User: The target is an N-acetyltransferase domain-containing protein.

Target sequence: MEIIELRPDHWEDVRTIYLHGIATKQATFQTDAPSWEDWDKGHLSELRYVALIDGVVAGWAVLSPVSSRCVYAGVTEVSVYIHESYRSKGVGKVLLQKLITESEANNIWTLQSGIFPENVASIALHEKLGFRTIGYREKVGKMDGIWRDTVLMERRSKITGQD

Starting minibinder: QPKPLLEPDSPEFRAAIEELERLLIEGRFEEARQYAIDNGVPLSEAALAAIIAHYQRKYAENQ

All structures and outcomes here are computed predictions, not measurements, and real binding may differ. What does P8S do to the binder?

Expert: Predicted affinity is about the same, so the starting design remains the parent. P8 sits in a binder loop and rests against target L125 and K128. Serine only grazes them, which suggests that this packing contributes little.

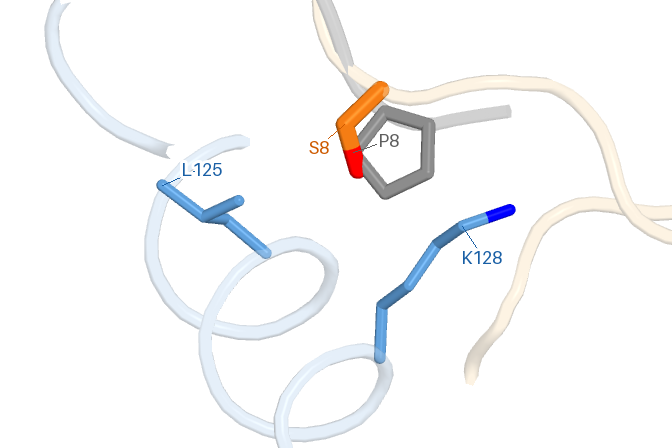
P8S beside target L125 and K128, with the old side chain in gray, the new one in orange and target residues in blue. These views use one predicted model apiece and draw its polar contacts as dashes; the text follows the consensus of the predictions, so the two can differ.

User: What about L43F?

Expert: It is predicted to weaken binding, and leucine stays. From its loop, binder L43 nestles against I123 and A124 on a target helix. With phenylalanine, the binder cannot be placed reliably, so the new contacts are unknown. The rigid ring may be too bulky for this spot.

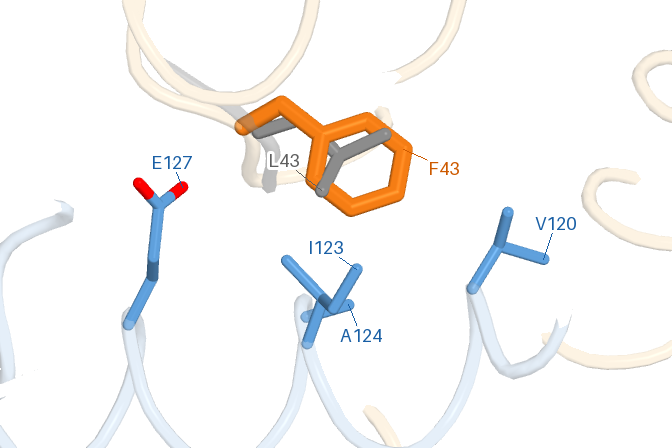
L43F with target V120, I123, A124 and E127.

User: And A47G, in helix 3?

Expert: The substitution is computed to be roughly neutral and is not kept. Binder A47 only brushes target I123, E127 and T133, and glycine still skims the last two, so the methyl group seems dispensable. Elsewhere, binder D9 gains a backbone hydrogen bond with target K89, while binder A50 loses its packing against target Y136.

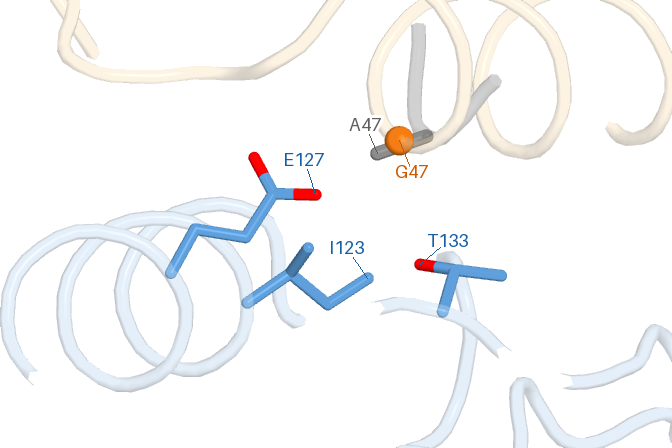
A47G near target I123, E127 and T133.

User: How does the neighboring A46R fare?

Expert: Predicted affinity is higher, and this variant becomes the parent. Binder A46 makes no consistent contact, whereas arginine reaches a target strand, lying against T133 and I134 and hydrogen bonding to their backbone. A long side chain tipped with hydrogen bond donors plausibly suits the carbonyl groups there.

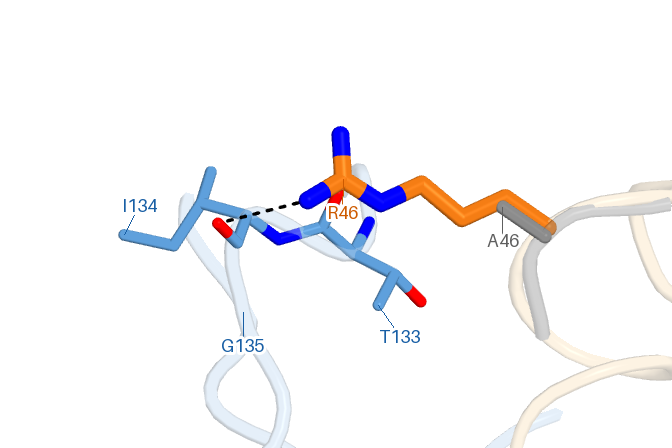
A46R alongside target T133, I134 and G135.

User: What happens with I51F?

Expert: It is computed to be unfavorable, so the parent keeps I51. This helix 3 residue fits against target V120 and I123, while phenylalanine trades I123 for P117. The binder's first loop changes too: E7 switches its salt bridge from target K93 to K128, and D9 loses contact with target G90 and G92. The larger ring may disturb how the binder sits.

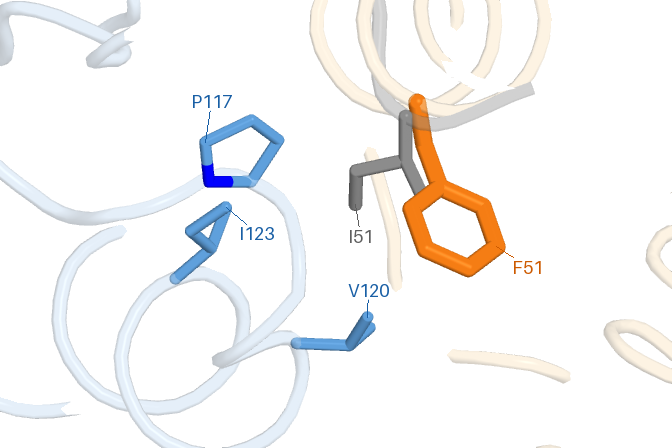
I51F among target P117, V120 and I123.

User: What if D9T and S44Y are made together?

Expert: The pair is predicted to weaken binding greatly and is dropped. Both positions lie in binder loops. D9 hydrogen bonds with the backbone of target K89, G90, G92 and K93, and S44 bonds to target E127 through both backbone and side chain. The variant has no dependable modelled placement. Disrupting those bonds could explain that, but neither substitution can be singled out.

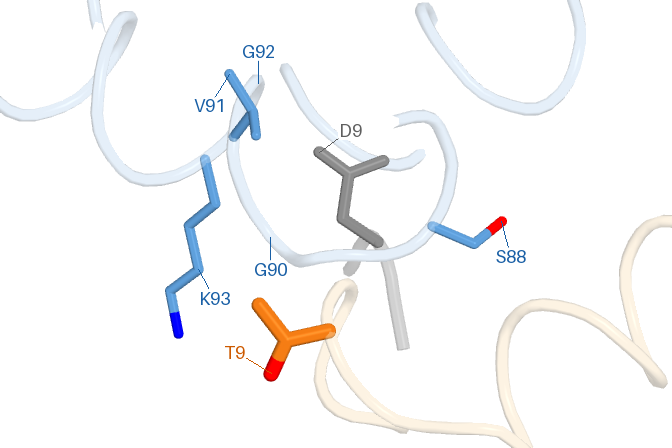
D9T with target S88, G90, V91, G92 and K93.

User: And D9E alone?

Expert: This one is predicted to strengthen binding and joins A46R in the parent. Glutamate still touches target G90 and bonds to the K93 backbone, but lacks aspartate's other hydrogen bonds. Binder I17, E21 and P42 also lose packing against target A121, V120 and A124, respectively. The contacts do not explain the gain.

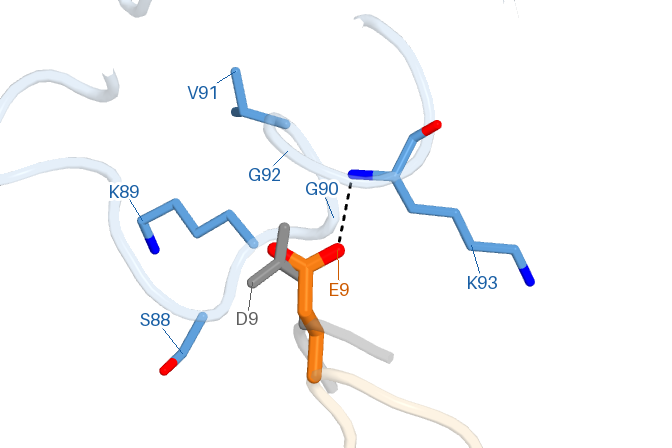
D9E beside the target stretch from S88 to K93.

User: What does R14F do in helix 1?

Expert: It is computed to be favorable and is carried forward. Binder R14 hydrogen bonds to target S88, whereas phenylalanine lies against both R87 and S88 in that loop. The benefit may come from the added packing and from removing a positive charge near the target's arginine.

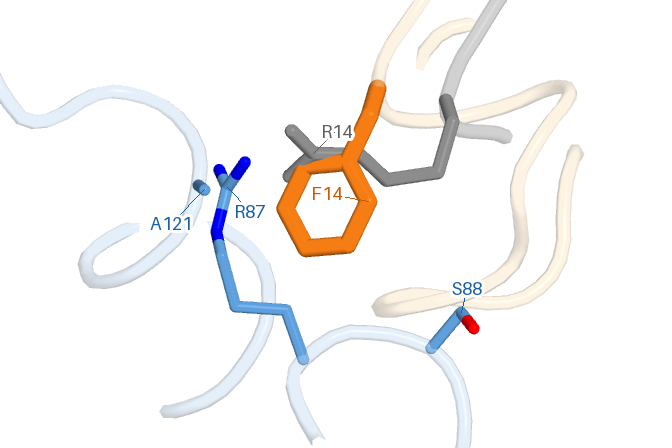
R14F with target R87, S88 and A121.

User: How about P42R?

Expert: Predicted affinity is much lower, so proline stays. P42, in a binder loop, makes only glancing contact with target A124 and E127. Arginine presses against target K128, bringing like charges together. Repulsion may contribute, as may the loss of proline's constraint on the loop.

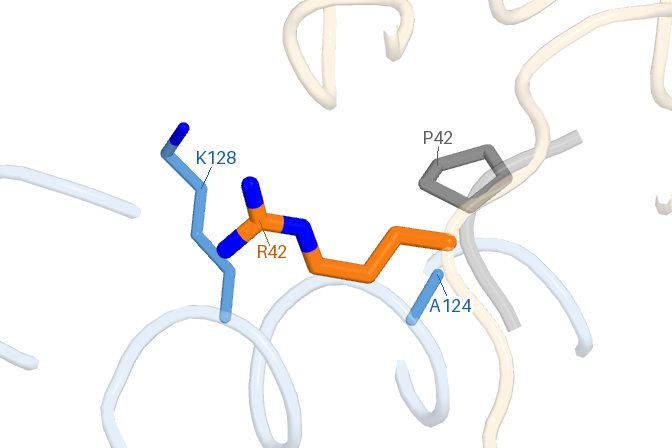
P42R near target A124 and K128.

User: What comes of I51R with E61R?

Expert: Together they are computed to be strongly unfavorable, and neither is kept. In the parent's helix 3, I51 covers target V120 and I123, and E61 forms a salt bridge with target K139. The variant's position on the target is too uncertain to read contacts from. A charge on the hydrophobic patch or an arginine facing lysine could each be costly, but their effects are not separated.

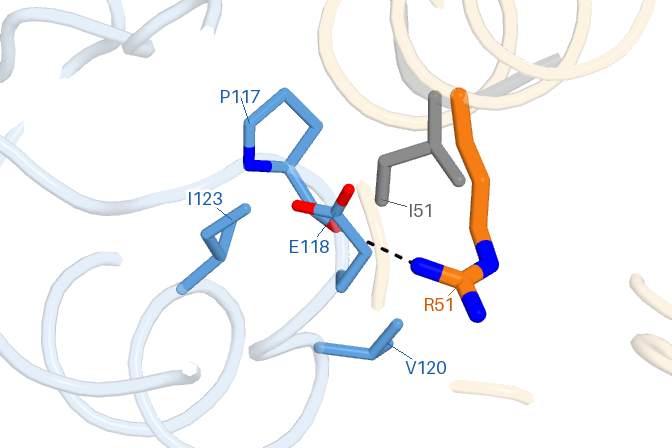
I51R with target P117, E118, V120 and I123.

User: And F14R with R46Q?

Expert: This variant is predicted to weaken binding, and the parent stands. Restoring binder R14 replaces the packing against target R87 and S88 with a positive charge close to R87. Binder Q46, like the parent's R46, touches target T133 and bonds to its backbone. Given the earlier R14F result, position 14 is the likelier cause, though glutamine is not tested alone.

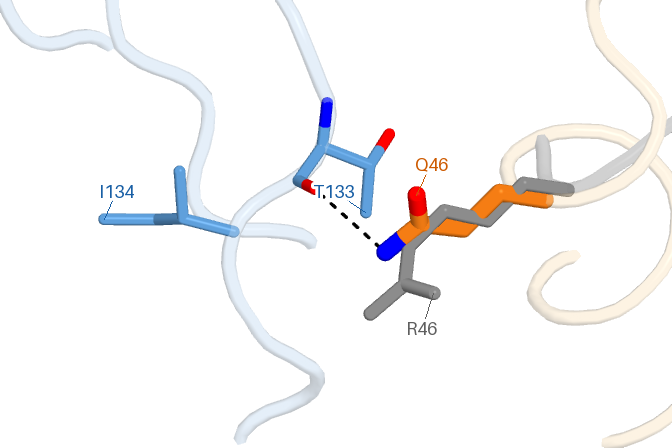
R46Q beside target T133 and I134.

User: What is the effect of H54Y?

Expert: Predicted affinity hardly changes, and histidine is retained. Either ring, projecting from binder helix 3, sits against target P117, E118 and Y136. Tyrosine keeps the hydrogen bond to target E118 but loses those to Y136 and D149, and binder K58 loses its salt bridge with E118. Ring packing may matter more here than the full polar network.

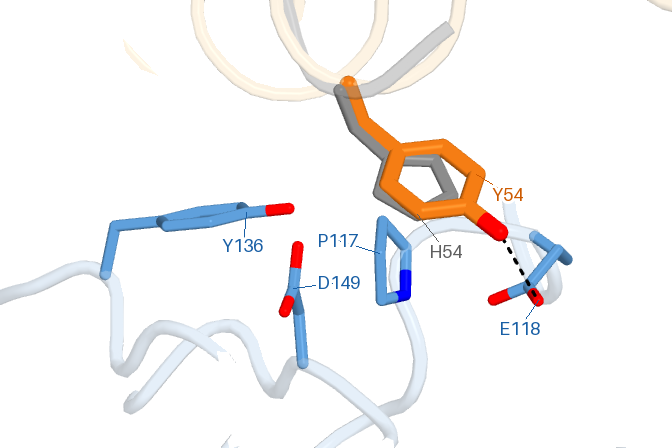
H54Y among target P117, E118, Y136 and D149.

User: How do P42L and A47E do together?

Expert: They are predicted to weaken binding sharply and are discarded. Both original residues touch the target only lightly. Binder L42 now leans on target E127 and K128, while binder E47 contacts target I123, E127, T133 and M153, with a hydrogen bond to T133. However, E47 puts a negative charge beside target E127, and binder S44 loses its hydrogen bonds to that residue. These costs may outweigh the added contact, though neither substitution is isolated.

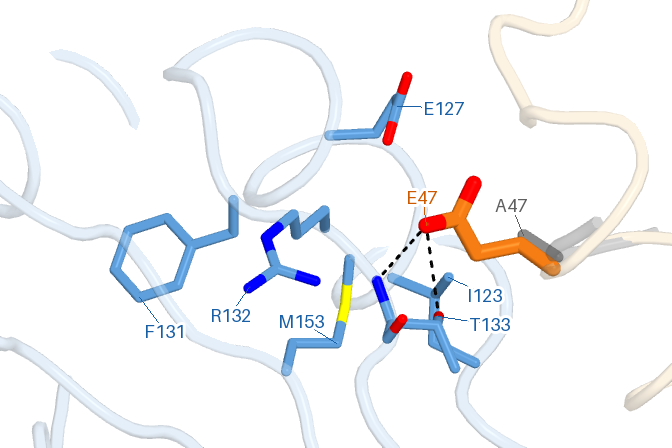
A47E with target I123, E127, F131, R132, T133 and M153.

User: What about F13L combined with P42R?

Expert: Predicted affinity is far lower, leaving the parent unchanged. F13, in binder helix 1, rests on target A121 and A124, whereas leucine finds no lasting contact. The binder shifts: its I17 and E21 gain packing, but its E9 lets go of target G90 and K93.

P42R is already strongly unfavorable alone, so the cost of F13L is unclear. Here binder R42 merely skims target A124 and E127, as proline does, so repulsion from target K128 seems an incomplete explanation. Losing the proline is what all the position 42 variants share.

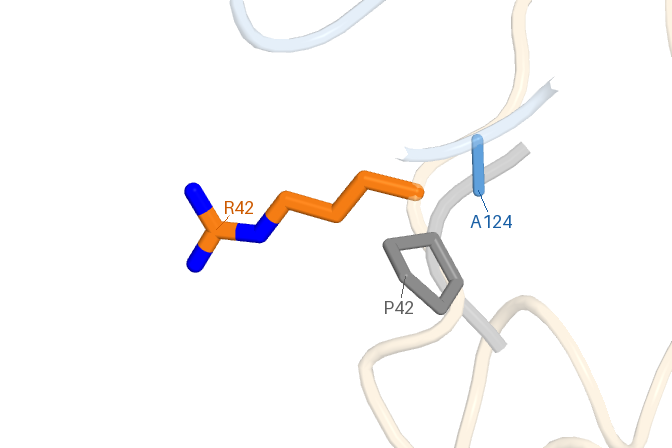
P42R near target A124.

User: And E21I with A50K?

Expert: The combination is computed to be favorable and becomes the parent. In binder helix 1, E21 has no stable partner, while isoleucine meets the hydrophobic target V120. In helix 3, A50 scarcely reaches target Y136, while lysine lies against it, plausibly using its long hydrocarbon stem. Binder F14 and Y55 also gain packing against target A121 and E118, respectively. Either substitution, or both, could be responsible.

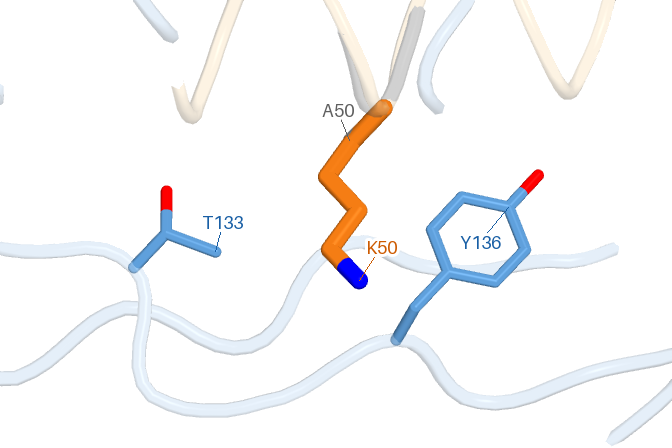
A50K beside target T133 and Y136.

User: What does E7D do?

Expert: It is predicted to weaken binding, so glutamate stays. Either acid in this binder loop forms a salt bridge with target K93, although with aspartate the distant binder Y55 loses its packing against target E118. The shorter side chain might tug the binder slightly out of place, but the contacts offer no clear explanation.

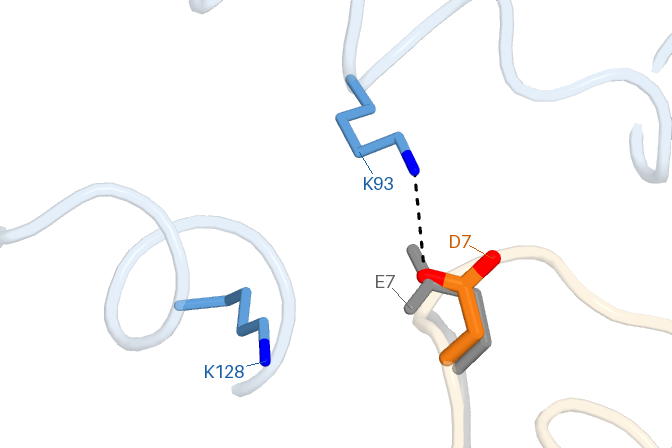
E7D with target K93 and K128.

User: Which design is best overall?

Expert: It is the one carrying D9E, R14F, E21I, A46R and A50K. Its predicted affinity is far higher than the starting design's, and its interface is modelled with confidence.

Final sequence: QPKPLLEPESPEFFAAIEELIRLLIEGRFEEARQYAIDNGVPLSERALAKIIAHYQRKYAENQ

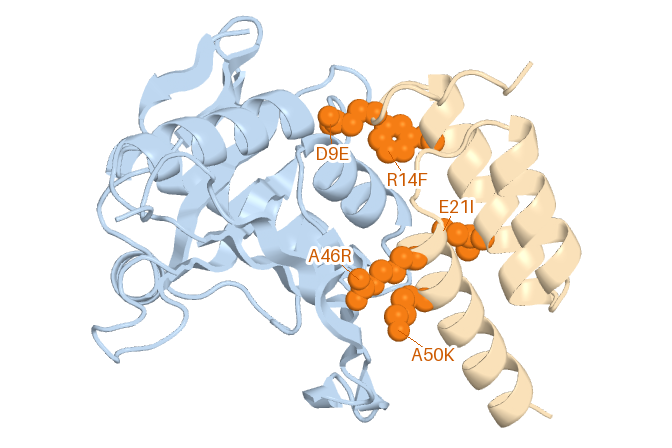
The whole final complex, with the target in pale blue, the binder in pale orange and side chains that differ from the start as orange spheres.

User: What does this target want from a binder?

Expert: The predictions favor hydrophobic cover for target V120, A121, I123 and A124, supplied by binder F13, F14, I17, I21, L43 and I51. Shape appears to matter: positions 43 and 51 prefer their branched aliphatic side chains to phenylalanine, while position 14, near target R87, prefers phenylalanine to arginine.

Around that patch, they favor glutamate over aspartate at binder positions 7 and 9, facing target K93 and the nearby backbone, and a long hydrogen bond donor at position 46 to reach target T133. The best design also has binder S44 bonding to target E127, binder K50 against target Y136, and a ring at position 54, where histidine and tyrosine perform alike. Binder R57, K58 and E61 pair with target D149, E118 and K139, respectively, though none is tested alone. Binder positions 8 and 47 tolerate the small replacements tried.

The predictions argue against replacing binder P42 and against placing like charges beside target R87, E127 or K128. They also disfavor D9T with S44Y, and I51R with E61R, although that evidence applies only to the pairs.